The target is the Coilin N-terminal domain-containing protein of Asparagus officinalis, possibly just one domain of it. Its site consists largely of loops that display aromatic and proline side chains, with a helix alongside and charged residues nearby.

Target sequence: MEDPLRVRVVLDDRKMLTKSQRSEGLKHCWILLRPEIATISDLALLVYRSFNLQRSCPNGLLLSMDGFVLPPFESTCVLKDKDTIRVEHYCIALIF

Starting minibinder, 64 residues: SPPTPGELAFFQAESRLFLDQFRAMSDAELEARIRELEIDAAQGSRVAAVYIRELRKILARRRQ

Backbone model:
């Protein structure tokens, strides 16, 4: 039995979270990568729903690591334990 | 709860948009980008290595 990976999610845009969410410390959260979270898109959807981001991020999310946007189709196997993933709102004009 | 139709369509389209930026580049531009990314990958960036893999697939497909 393998231990699940732990990744730190940083929701860096101040308008992304509500005031109540920020007071609960949700700007920085640990997420366990369960096997069903197979791609970066799956992880993005998990974050989107877990933090109730539909109002603040209607176009979805961009996930990045080490200054690179993570390809949405890529396997979460690229992630290692304790990696930090930055989350930003998706804007078509700012994809890169 | 399952994604809405809009959420599903959007997430499926993100992969195409990601790749389209590179598909618009010439072979020379792709090769130059690969050389830049190799520096980052040598410094330990796993995401740079993923980019290099994807760019090489585009070049290889053009040779068929």
């Amino acid at each position: 039995m393998e231990d699940p990976l732990r990744v730190r999610v940083v929701l860096d845009d101040r308008k992304m979270l509500t005031k109540s969410q920020r007071s609960e410390g949700l700007k920085h959260c640990w997420i366990l990568l369960r096997p069903e979270i197979a791609t970066i898109s799956d992880l993005a959807l998990l974050v989107y729903r877990s933090f109730n981001l539909q109002r603040s991020c209607p176009n979805g999310l961009l996930l990045s690591m080490d200054g690179f946007v993570l390809p949405p189709f890529e396997s979460t196997c690229v992630l290692k334990d304790k990696d930090t993933i930055r989350v930003e709102h998706y804007c078509i004009a700012l994809i890169f | 709860s399952p994604p809405t139709p809009g959420e599903l369509a959007f997430f499926q389209a993100e992969s195409r948009l990601f790749l389209d930026q590179f598909r618009a580049m010439s072979d020379a531009e792709l090769e130059a980008r690969i050389r830049e990314l190799e520096i980052d990958a040598a410094q330990g960036s796993r995401v740079a290595a993923v980019y290099i893999r994807e760019l090489r697939k585009i070049l290889a497909r053009r040779r068929q």

The binder's N-terminus and helix 1 meet target Leu45, Arg49, Asn59, Phe73 and Tyr90. Helix 2 touches target Phe68, and helix 3 follows the target loop from Phe68 to Glu74. Every structure and binding outcome here is computed rather than measured. Each step makes one mutation in the template, meaning the best design so far.

## Step 1: E54W

Variant E54W is predicted to behave as a compromised binder and is dropped. In helix 3, Glu54 rests against target Phe73, close to the like charge of target Glu74. Tryptophan keeps the Phe73 contact and hydrogen bonds to Glu74. Elsewhere, binder Phe11 gains packing while Ser15 loses it. These mostly attractive changes do not explain the decline.

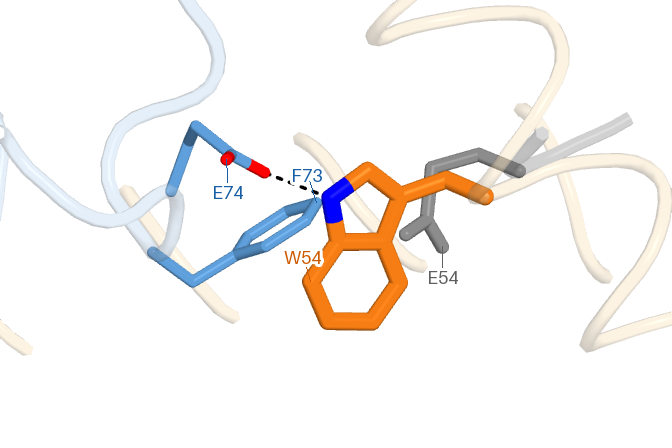
E54W beside target Phe73 and Glu74, with the old side chain gray, the new one orange and target residues blue. These views use one predicted model apiece and draw its polar contacts as dashes; only those that persist from model to model count as bonds in the text.

## Step 2: L17Y

As a result of L17Y, predicted affinity decreases sharply, so leucine stays. Leu17 in helix 1 only grazes target Tyr90. Tyrosine reaches target Ile92 and Ile95, and binder Phe18 also picks up Ile95. The larger, more polar ring may be costly to accommodate, but the added contacts reveal no cause.

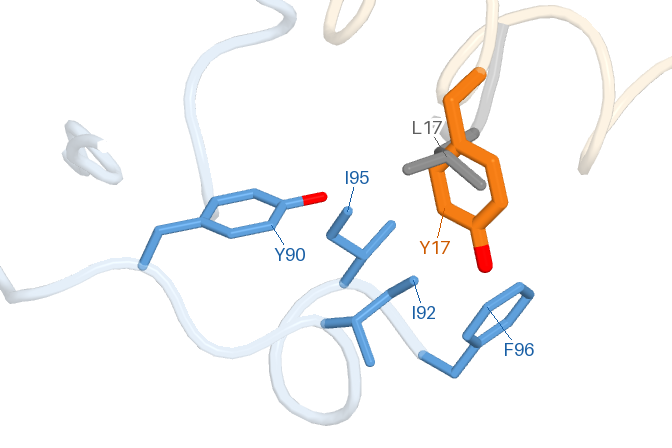
L17Y with target Tyr90, Ile92, Ile95 and Phe96.

## Step 3: E7R

The E7R mutation is expected to leave the binder less able to bind, and is not kept. Glu7, early in helix 1, lightly touches target Leu45 and Arg49. Arginine lies against target Leu45 and Tyr48 but brings its positive charge near Arg49. Repulsion plausibly outweighs the extra packing.

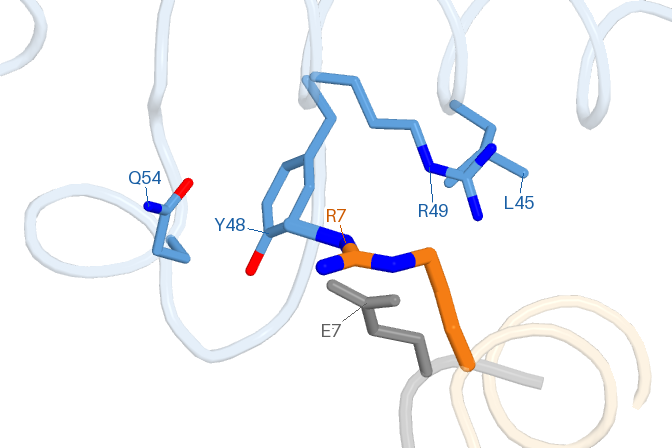
E7R with target Leu45, Tyr48, Arg49 and Gln54.

## Step 4: E54Q

The binder with E54Q is a weaker predicted hit than the template, which stands. Glutamine preserves the contact with target Phe73 and removes the like charge near target Glu74, while binder Val47 gains contact with target Asp66. Both neutral replacements fare worse, suggesting that the charge of Glu54 has some use, perhaps within the binder itself.

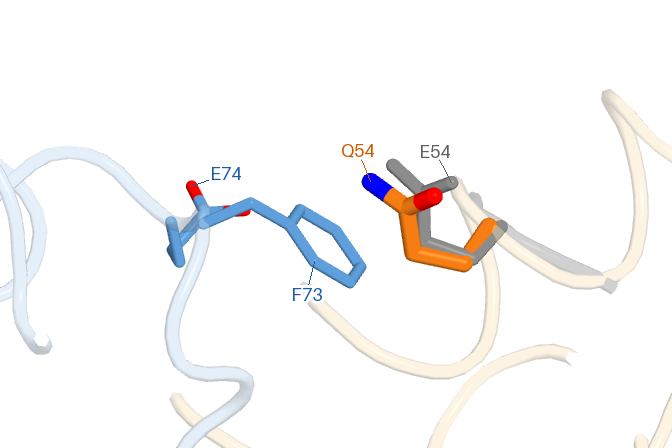
E54Q beside target Phe73 and Glu74.

## Step 5: V47K

Variant V47K is modelled as a severely compromised binder and is discarded. Val47 in helix 3 nestles among target Met65, Phe68 and Leu70. The lysine variant cannot be placed reliably on the target, so its contacts are unknown. A likely problem is burying a long, charged side chain in a hydrophobic patch.

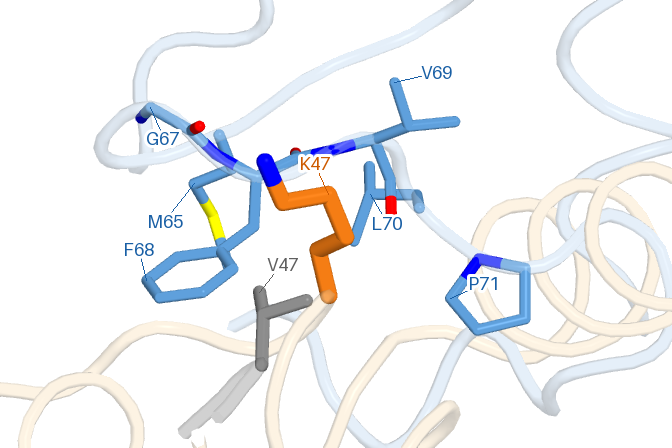
V47K laid onto the earlier design's pose, near target Met65, Phe68, Val69 and Leu70.

## Step 6: P2N

With P2N, computed affinity roughly holds, and the template is unchanged. Pro2, in the N-terminal loop, forms a backbone hydrogen bond to target Arg49. Asparagine only brushes that residue, and binder Ser1 loses its own backbone bond to it. These bonds may contribute little, as is common at flexible chain ends.

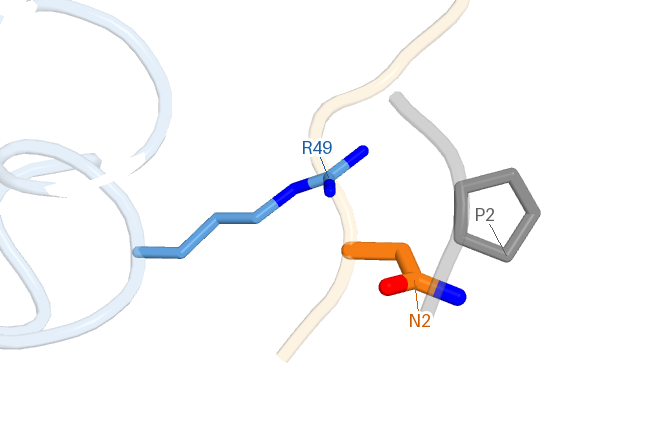
P2N near target Arg49, with the old binder laid onto the new pose.

## Step 7: E14R

The E14R mutation is predicted to leave the binder better able to bind, and the variant becomes the template. Glu14 in helix 1 lies against target Pro72 and Tyr90. Arginine gives up Pro72 but stays on Tyr90, adding a backbone hydrogen bond to it and a hydrogen bond to the backbone of target Asn59.

Arginine's reach and hydrogen bond donors probably suit this loop. Changes along the helix may also help: binder Glu7 now packs against target Arg49, and binder Phe11 engages target Ser41 and Ala44, although binder Ser15 loses its packing on target Phe73.

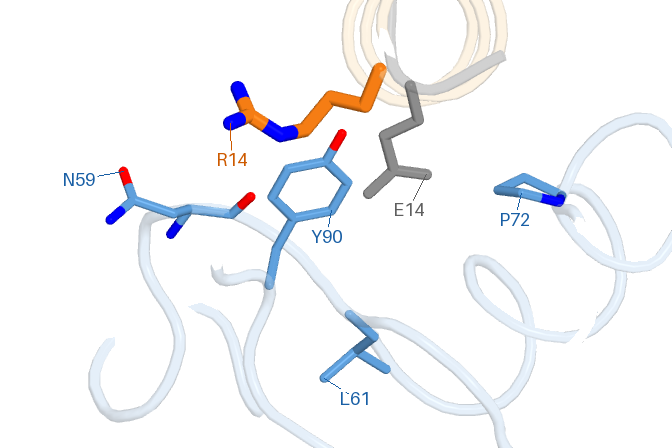
E14R with target Asn59, Leu61, Pro72 and Tyr90.

## Step 8: S15N

The binder with S15N is a far weaker predicted hit than the new template and is set aside. Ser15 in helix 1 hydrogen bonds to the backbone of target Phe73 at this stage. With asparagine, no dependable bound arrangement emerges. So close to the target's main chain, there may be too little room for a larger side chain.

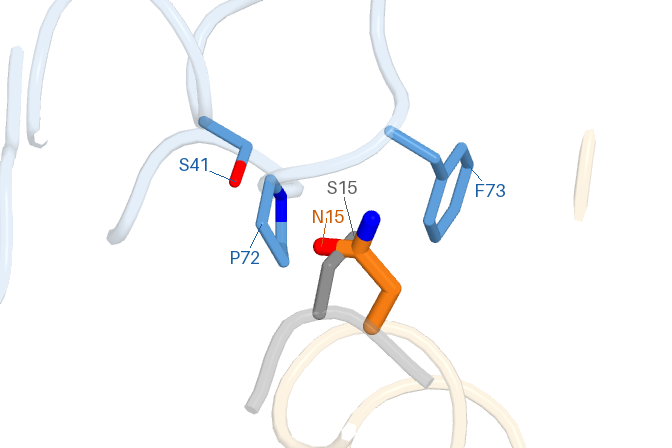
S15N with target Ser41, Pro72 and Phe73.

## Step 9: Q21W

Variant Q21W behaves as a poorer binder in the prediction, so glutamine remains. Gln21 in helix 1 skims target Ile92, Ile95 and Phe96, whereas tryptophan settles against Ile92 and Phe96. The contacts leave the result unexplained, but as with L17Y, adding an aromatic ring against the target's C-terminal stretch brings no benefit.

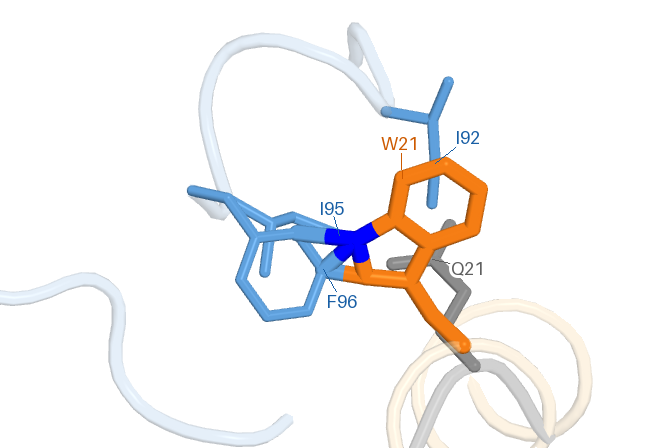
Q21W with target Ile92, Ile95 and Phe96.

## Step 10: D40E

As a result of D40E, modelled affinity decreases, and the mutation is dropped. Both acids contact target Phe68 from helix 2, while binder Val50 loses its contact with target Val78. The charge is conserved, so glutamate's extra length and flexibility may disturb the fit.

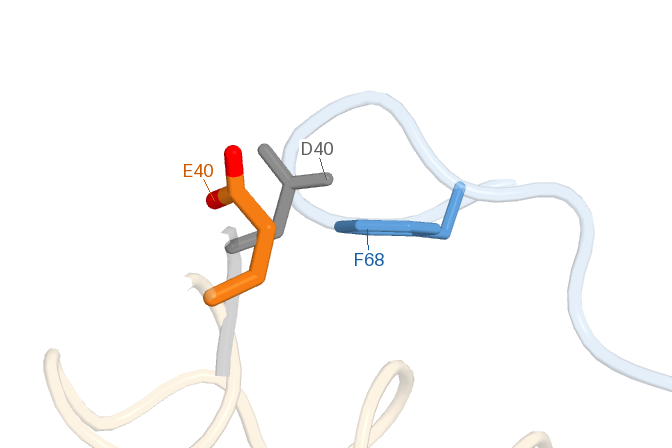
D40E beside target Phe68.

## Step 11: R14L

The R14L mutation is expected to leave the binder less able to bind, so Arg14 is retained. Leucine still contacts target Tyr90, but the hydrogen bonds to it and to target Asn59 disappear. Binder Phe22 and Val50 also lose contacts. Arginine outperforms both glutamate and leucine, supporting the inference that hydrogen bonding matters here beyond packing alone.

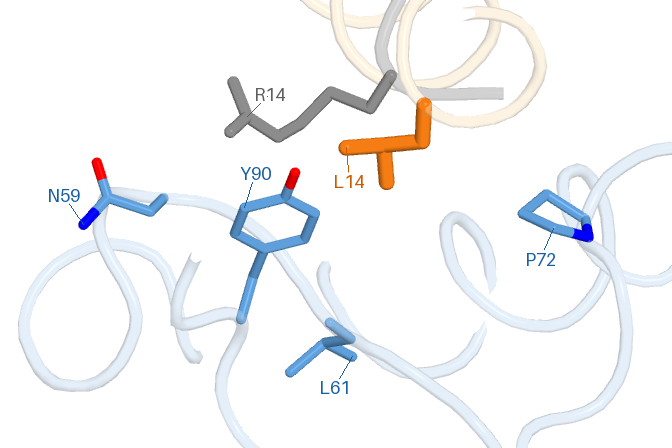
R14L with target Asn59, Leu61, Pro72 and Tyr90.

## Step 12: F18Y

The binder with F18Y is a much weaker computed hit than the template and is rejected. Phe18 in helix 1 sits among target Leu62, Val69, Pro71, Pro72, Phe73 and Ile95. Tyrosine loses Leu62, Pro71 and Ile95. Its hydroxyl probably fits poorly in these nonpolar surroundings and displaces the ring.

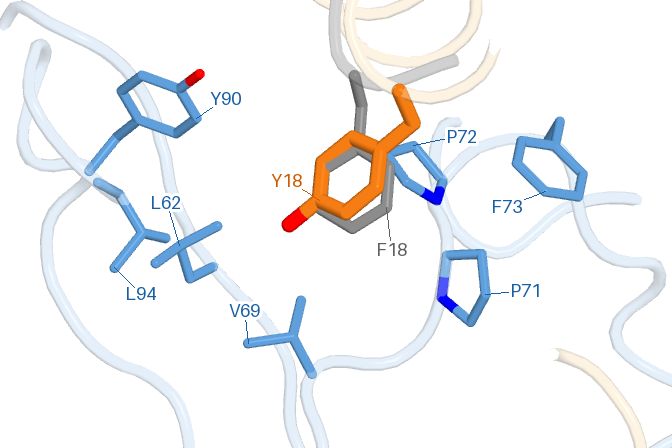
F18Y with target Leu62, Val69, Pro71, Pro72 and Phe73.

## Step 13: E7I

Variant E7I is predicted to be a badly compromised binder, so glutamate stays. In the current template, Glu7 packs against target Leu45 and Arg49 and forms a salt bridge with the latter. Isoleucine keeps only a faint touch on Leu45, and binder Ser1 loses its hydrogen bonds to Arg49. Together with E7R, this suggests that a negative charge belongs opposite Arg49.

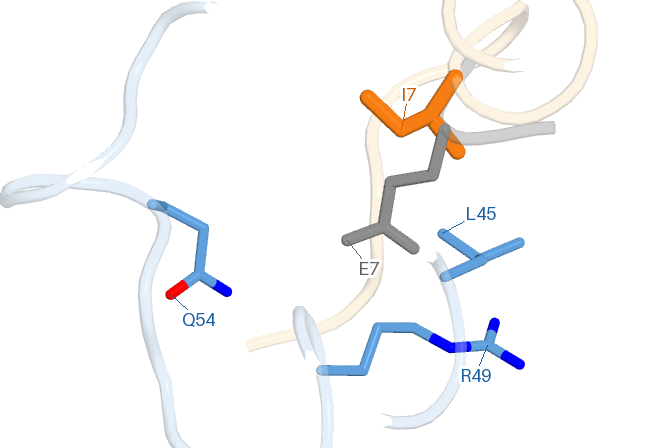
E7I with target Leu45, Arg49 and Gln54.

## Step 14: F10L

As a result of F10L, predicted affinity increases, and the template becomes E14R+F10L. Phe10 in helix 1 covers target Asn59 and Gly60, of which leucine retains only Asn59. Binder Glu7 gains packing on target Tyr48 and a hydrogen bond to target Gln54, though binder Phe11 loses its backbone bond to target Ser41. The smaller side chain may let the start of the helix seat better.

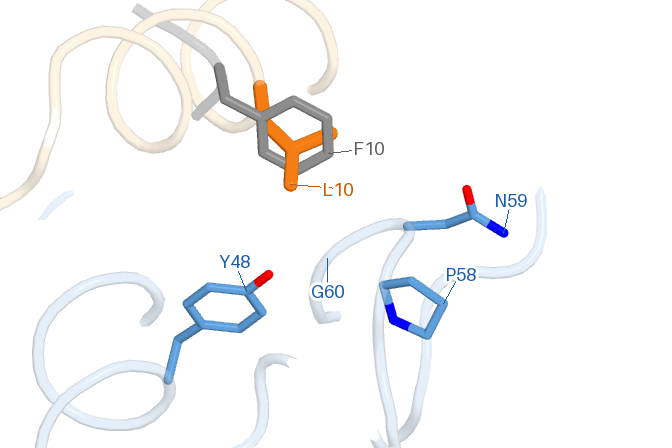
F10L with target Tyr48, Pro58, Asn59 and Gly60.

## Step 15: F22Y

The F22Y mutation is expected to leave the binder better able to bind, and it joins the template. Phe22 in helix 1 scarcely reaches target Phe73 and Ile95, and tyrosine makes no persistent target contact. Binder Phe18 and Gln21 lose target Ile95, and binder Arg33 loses target Phe96. These losses do not explain the gain, which might arise within the binder's own fold.

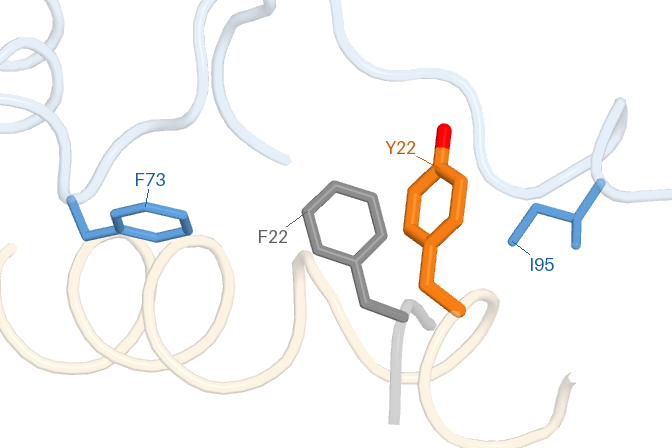
F22Y with target Phe73 and Ile95.

## Step 16: S15A

The binder with S15A is predicted to be a hit comparable to the template, which keeps serine. By now Ser15 only grazes target Pro72 and Phe73, while alanine packs against Pro72. Set beside S15N, this suggests that small size matters more here than the hydroxyl.

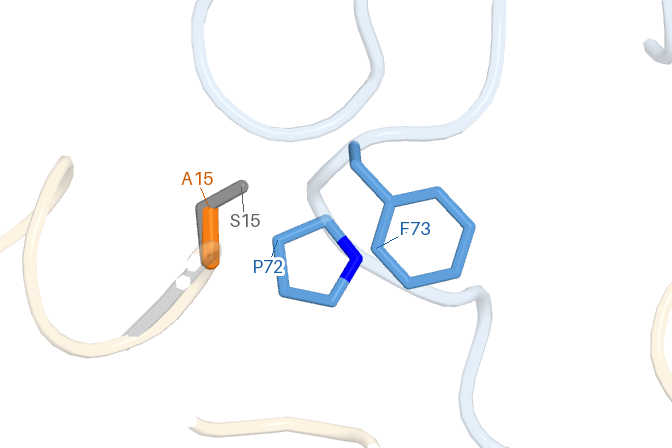
S15A beside target Pro72 and Phe73.

## The resulting design

The best design overall is F10L+E14R+F22Y. It is predicted to bind far better than the start, with a confidently modelled interface.

Final sequence: SPPTPGELALFQARSRLFLDQYRAMSDAELEARIRELEIDAAQGSRVAAVYIRELRKILARRRQ

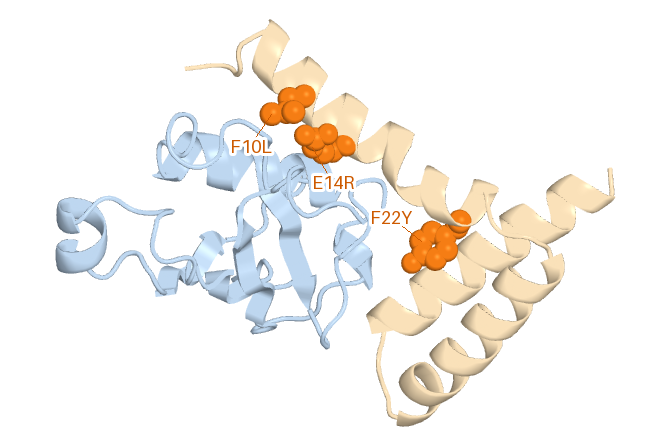
The whole final complex, with the target pale blue, the binder pale orange and the F10L+E14R+F22Y side chains as orange spheres.

## What this target wants

The predictions favor a nonpolar center over the target loop from Phe68 to Phe73. Binder Phe18 and Val47 appear central, and a hydroxyl on the first or a lysine at the second is very costly. Binder Leu19, Leu37, Ala48, Val50 and Tyr51 complete this surface, while Arg46 and Arg53 form salt bridges with target Asp83 and Glu74, although none of these is tested by mutation.

Along binder helix 1, the preferred residues are an acid at position 7 facing target Arg49, leucine at 10, arginine at 14 reaching the backbone of target Asn59, and a small residue at 15. Tyrosine at binder position 22, aspartate at 40 and glutamate at 54 are also favored, for less evident reasons.

The predictions argue against large aromatics at binder positions 17 and 21, asparagine at 15, and removing the acids at 7 and 54. Several of these changes add contacts yet lower predicted affinity, so extra contact alone is a poor guide on this target.